# Tuning a helical minibinder against a CARDB domain-containing protein

The starting design is an 87-residue minibinder with three helices. It lays the first two against a largely acidic surface of its target, a CARDB domain-containing protein from Haloferacaceae. However plausible they look, the structures and binding effects described here are computed, not measured.

Target sequence: MNRREYLATFSASVTGLTILSGTSKAASDAAGSLHLEELPDDRQTLGDEAKVKVEVKNEGDSSNRMYVGYSVTDPDGDYLDNGKTTDKATEYLSSGDTQIMTLEWTVTEDASPGEYGFIVKLWDNRENNNGPDESMQDELDTIDRTDETVFKVVK

Starting binder: QQKNLSPREREQMAKHEQMGIRALQRFVKNAERAMAEGTPEAYAKSKQRYERHRNELALALARFGSPVFAVLIALLDAAYAEVVASQ

Along helix 1, binder R8, K15, R22 and R33 form salt bridges with acidic target side chains, while binder Q12, H16, R26 and N30 make hydrogen bonds. From helix 2, binder K45 and R49 pair with target D78, R52 rests against target Y79, and R63 reaches the backbone of target E139. Each variant is compared with the parent, the best design so far, and every change is in the binder.

## Helix 1 and the target strand around D141

Q12S+L59T makes the modelled interaction much weaker. In the parent, Q12 hydrogen-bonds to target D141, and L59 in helix 2 has no lasting target contact. The variant cannot be placed reliably, so its contacts are unknown. Serine may be too short to engage the strand, though threonine could also unsettle helix 2.

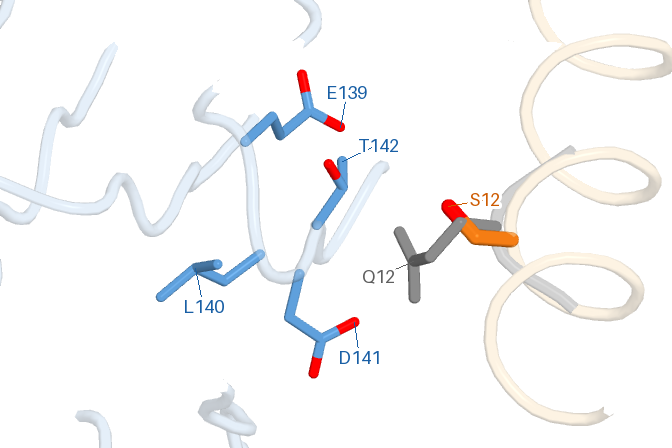
Q12S is overlaid on the parent's pose near target E139, L140, D141 and T142, with the old side chain gray, the new one orange and target residues blue. Only one of the repeated predictions is pictured each time, with dashes for its possible hydrogen bonds; some don't hold up in repeat predictions, and the text doesn't count them.

With H16K+M19Q, computed binding goes down sharply. The parent's H16 hydrogen-bonds to target E139, and M19 lies against target D144. No dependable pose emerges for the variant. Lysine might seem a natural partner for glutamate, but it cannot reproduce the shape of a histidine ring, which may matter here.

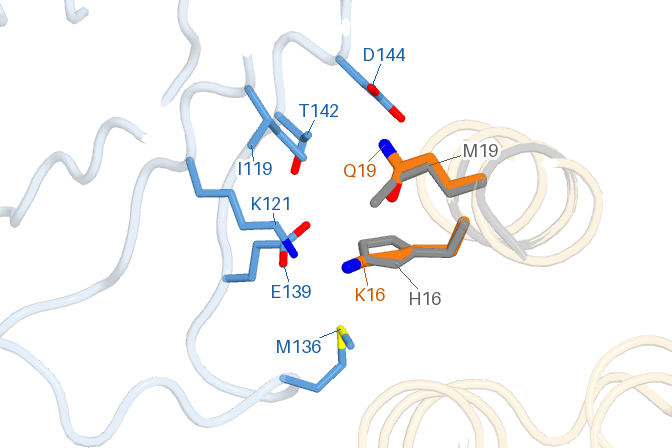
H16K+M19Q is shown on the parent's pose with target I119, K121, M136, E139, T142 and D144.

## Helix 3 and the middle of helix 1

Predicted affinity is lower for I73H+L75F. Neither of these helix 3 residues holds a steady contact with the target in the parent, and the variant's placement is uncertain, so the contacts do not explain the loss. An effect on the binder's own packing is possible.

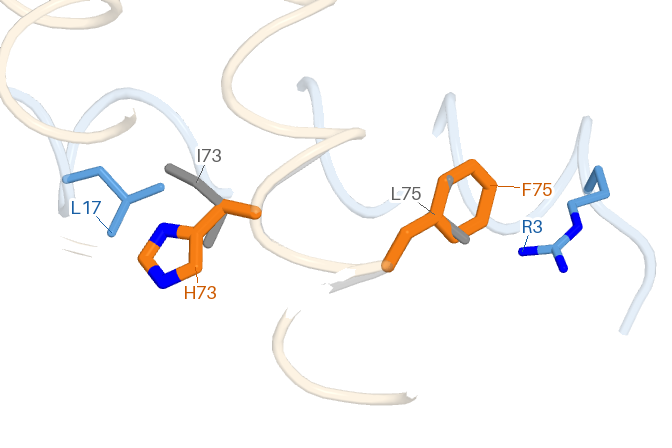
I73H+L75F is overlaid on the parent's pose, with target R3 and L17 drawn.

K15H+L75H gives a far weaker modelled interaction. K15 in the parent forms a salt bridge with target D141 and a hydrogen bond to the backbone of target T142. Histidine is shorter and mostly uncharged at neutral pH, so it probably cannot do both jobs. The variant has no trustworthy pose, and L75H may contribute.

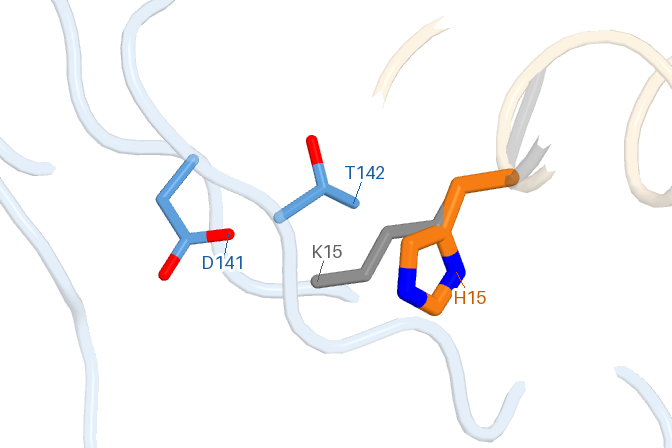
K15H appears on the parent's pose beside target D141 and T142.

For K15H+R26T, predicted affinity is again much lower, and the binding geometry is unresolved. Besides the lysine, this variant gives up R26, which lies against target G77 and hydrogen-bonds to the backbone of target T146. Threonine has neither arginine's reach nor its charge. The repeated loss casts suspicion on K15H without isolating it.

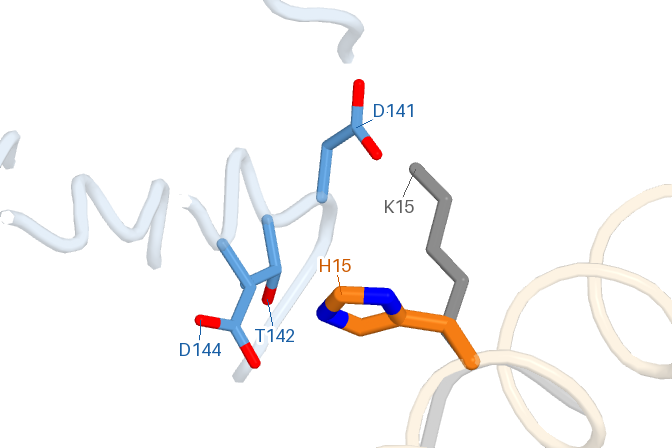
K15H is set on the parent's pose with target D141, T142 and D144.

## The target loops around D78 and E139

Computed binding drops steeply with K45R+R63F. In the parent, K45 pairs with target D78, and R63 hydrogen-bonds to the backbone of target E139. Arginine preserves the charge at position 45, whereas a phenylalanine side chain cannot donate that hydrogen bond. This makes R63F the likelier cause, although there is no reliable pose to check.

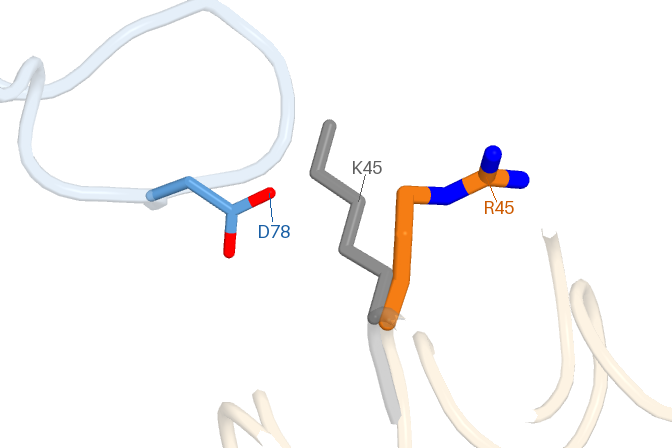
K45R is shown on the parent's pose next to target D78.

Q1N+N30K leaves predicted affinity far lower, with no clear docking position. The parent's N-terminal Q1 has no regular partner, but N30 hydrogen-bonds to the backbone of target D76. Such bonds demand a particular distance and angle, so a longer lysine may fit poorly even beside an acidic loop.

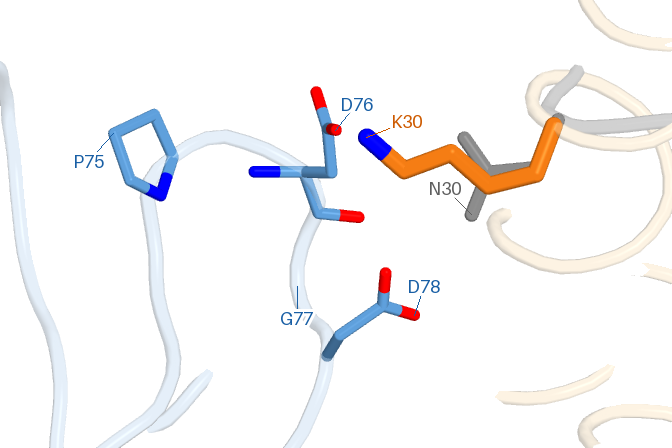
N30K is overlaid on the parent's pose by target P75, D76, G77 and D78.

The modelled interaction gets much weaker with A62Y+R63V. A62 makes no sustained target contact in the parent, while replacing R63 again removes the group that bonds to the backbone of target E139. Valine is also less suited to a helix, and tyrosine needs far more room than alanine. Without a settled pose, any of these could be responsible.

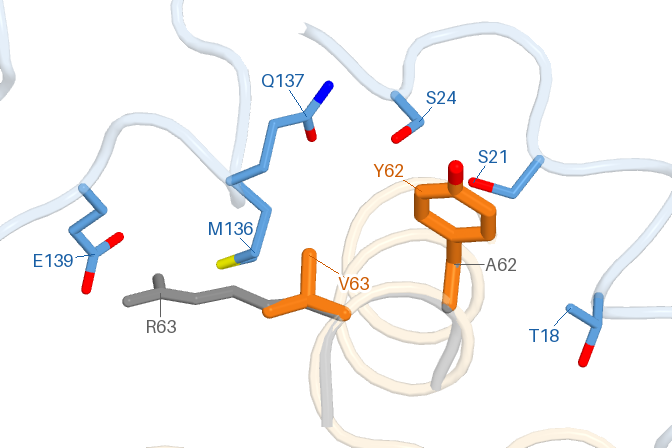
A62Y+R63V appears on the parent's pose with target T18, S21, S24, M136, Q137 and E139.

R49H+R63T also sends computed binding far down. The parent's R49 presses against target D78 and forms a salt bridge with it, so this variant shortens side chains facing both loops, and its position becomes uncertain. Aromatic, branched and polar replacements for R63 all accompany large losses. That suggests arginine matters there, though each comes with another change.

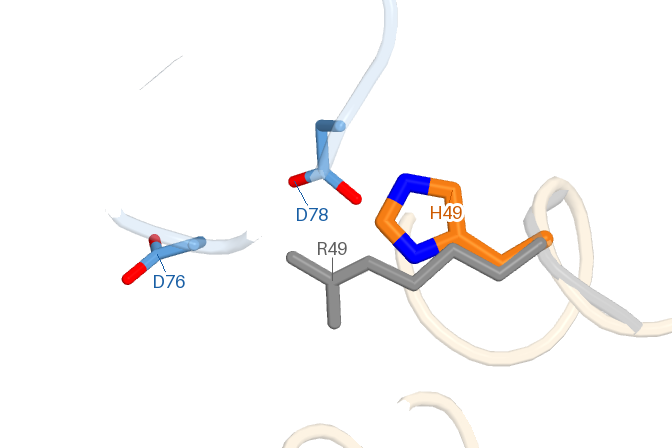
R49H is drawn on the parent's pose beside target D76 and D78.

With R26Y+L75D, predicted affinity is much lower. Tyrosine puts a rigid, neutral ring where arginine reaches target G77 and T146, in a region rich in aspartates. Meanwhile, aspartate is a poor helix former and could disturb helix 3. Both explanations are inferences, since no convincing complex is obtained.

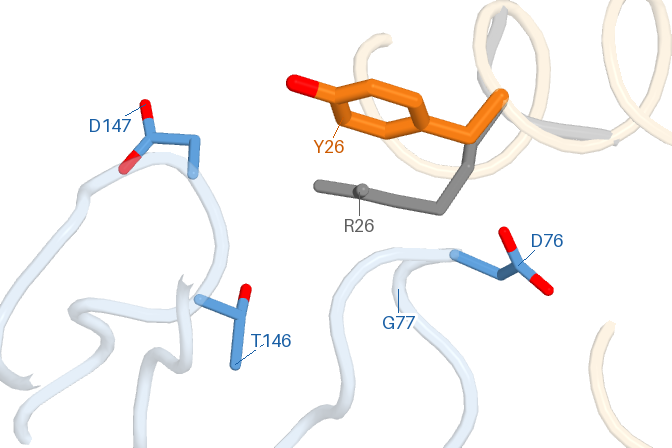
R26Y is placed on the parent's pose among target D76, G77, T146 and D147.

K45L+R49H greatly weakens the modelled interaction. Both original side chains form salt bridges with target D78, and neither replacement offers a dependable positive charge. The new contacts cannot be determined, but the result suggests that this aspartate needs a basic partner on helix 2.

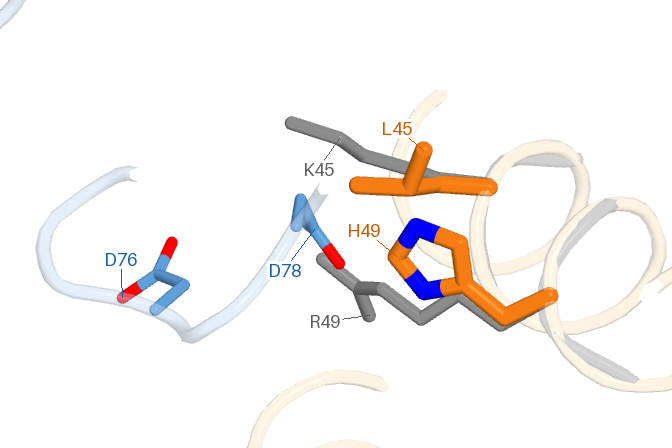
K45L+R49H is shown on the parent's pose with target D76 and D78.

## The D141 strand and positions outside the contact patch

Computed binding falls a long way with K15Y+A74R. Tyrosine can donate a hydrogen bond, but it cannot replace the salt bridge from K15 to target D141. A74 has no persistent target contact in the parent, and the variant finds no definite pose. Together with the K15H variants, this points toward a long, positive side chain at position 15.

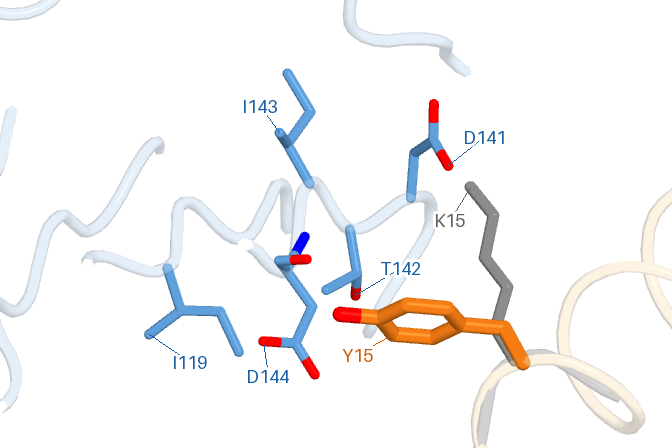
K15Y is overlaid on the parent's pose near target I119, D141, T142, I143 and D144.

Q1S+E56W has a far lower predicted affinity. Neither Q1 nor E56, in helix 2, consistently touches the target in the parent, and the variant's pose is unreliable. The contacts offer no explanation, though a bulky tryptophan might crowd its neighbors. The starting design remains the parent.

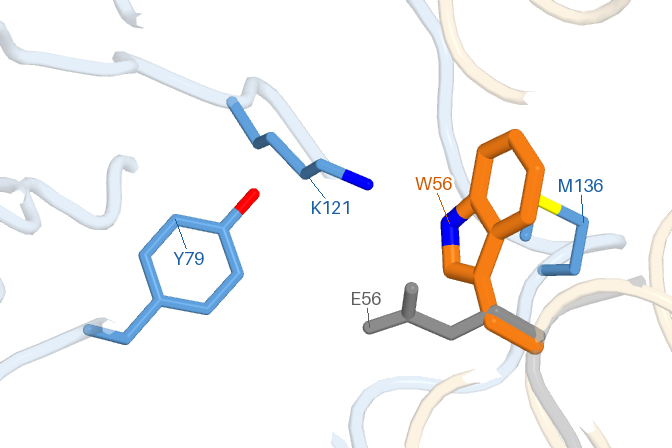
E56W appears on the parent's pose with target Y79, K121 and M136.

## Helix 1 and the target loop around D147

With K29R+L75E, computed binding goes up, and this variant becomes the parent. Neither original residue has a steady target partner. Afterward, R29 only grazes target D147, and E75 still has none. The pose shifts, however: binder R26 trades its hydrogen bond to the backbone of target T146 for a salt bridge with target D147, and binder R49 gains a salt bridge with target D76.

Better charge pairing by these unchanged residues plausibly explains the gain, but neither change can be credited alone. The result also shows that leucine is not essential at position 75, so the earlier losses involving it may reflect the particular replacements or their companion changes.

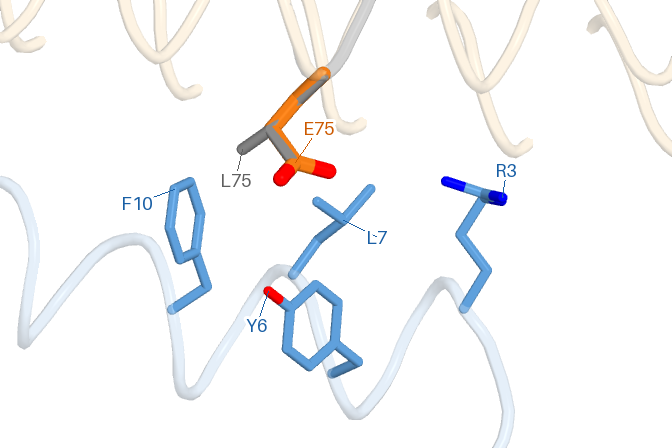
L75E is shown with the previous binder laid onto the new pose, alongside target R3, Y6, L7 and F10.

R26K+E82Q makes the modelled interaction much weaker than that of the new parent. R26 now pairs with target D147, while E82 in helix 3 has no stable contact with the target. Lysine keeps the charge but lacks arginine's length and broad hydrogen-bonding tip. The variant cannot be positioned with confidence, yet the losses with threonine, tyrosine and lysine together suggest a preference for arginine itself.

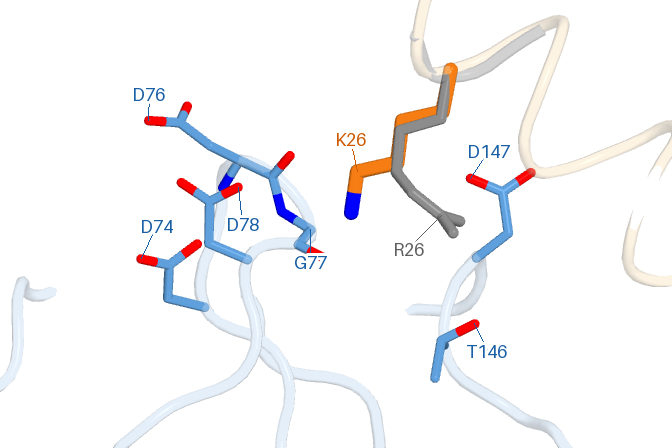
R26K is set on the parent's pose among target D74, D76, G77, D78, T146 and D147.

## Helix 1 along target L140 to D144

Predicted affinity is much higher with Q2E+Q12L, and both changes are carried forward. Where Q12 hydrogen-bonds to target D141, L12 nestles against target L140 and D141. One helical turn away, binder K15 gains packing against target T142. Position 2 has no lasting target contact before or after.

Leucine is therefore the likelier source of the gain, although it is not tested alone. Covering a hydrophobic side chain such as target L140 can be worth more than a surface hydrogen bond, for which water competes. This also fits the Q12S variant, since serine offers neither glutamine's reach nor leucine's nonpolar surface.

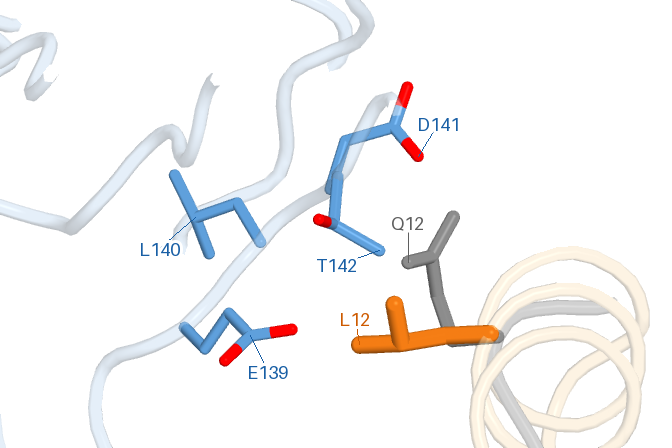
Q12L is shown with the previous binder laid onto the new pose, beside target E139, L140, D141 and T142.

M19Q+R33K leaves computed binding essentially unchanged, and the parent is kept. Q19 lies against target D144 as methionine does and adds a hydrogen bond to it. K33 only brushes target D76, losing the salt bridge made by R33. A gain and a loss may cancel, or both may be minor. Because M19Q is tolerated here, H16K looks the likelier cause of the earlier H16K+M19Q loss, though the parents differ.

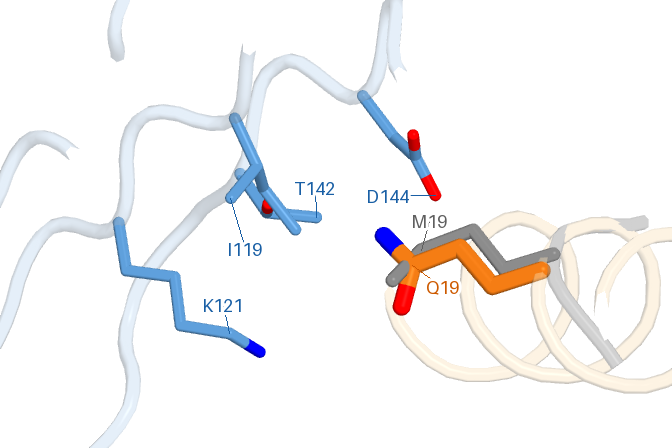
M19Q is shown with target I119, K121, T142 and D144.

## The interface as a whole

The best design overall is the starting binder with Q2E+Q12L+K29R+L75E. Its predicted affinity is far higher than that of the start, and its interface is modelled with confidence.

Final binder: QEKNLSPRERELMAKHEQMGIRALQRFVRNAERAMAEGTPEAYAKSKQRYERHRNELALALARFGSPVFAVLIAELDAAYAEVVASQ

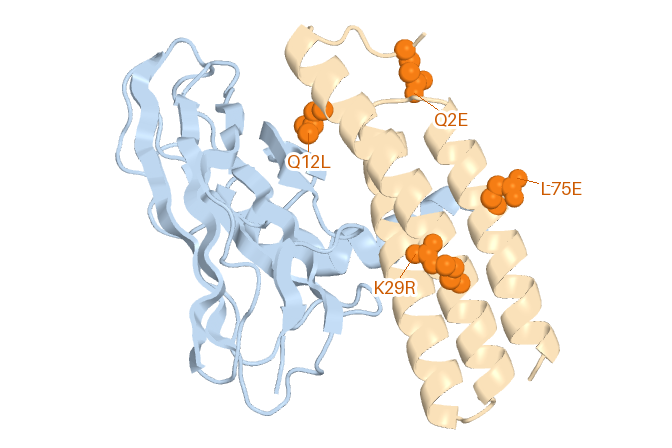
The whole final complex has the target in pale blue and the binder in pale orange, with side chains that differ from the start as orange spheres.

The predictions favor long, basic side chains matched to the target's acidic residues. On binder helix 1, R8 pairs with target E59, K15 with target D141, R22 with target D144 and D147, R26 with target D147, and R33 with target D76. On helix 2, K45 and R49 share target D78, and R49 also reaches target D76. Binder H16, N30 and R63 supply hydrogen bonds, to the target's E139 side chain, D76 backbone, and M136 and E139 backbone, respectively.

Within this polar surface, the models favor some nonpolar packing: leucine at binder position 12 against target L140, and binder H16, L59 and R63 around target M136. Binder R52 covers target Y79, although it, like R8 and R22, is never varied. Position 19 appears to accept either methionine or glutamine, and position 33 may tolerate lysine.

The predictions argue against removing positive charge at binder positions 15, 26, 45, 49 and 63, and against assuming that lysine will serve at 16, 26 or 30 simply because the target is acidic. A small polar residue at 12 and bulky aromatics at 56 or 62 also accompany large computed losses. Since every variant combines changes, each of these preferences remains an inference.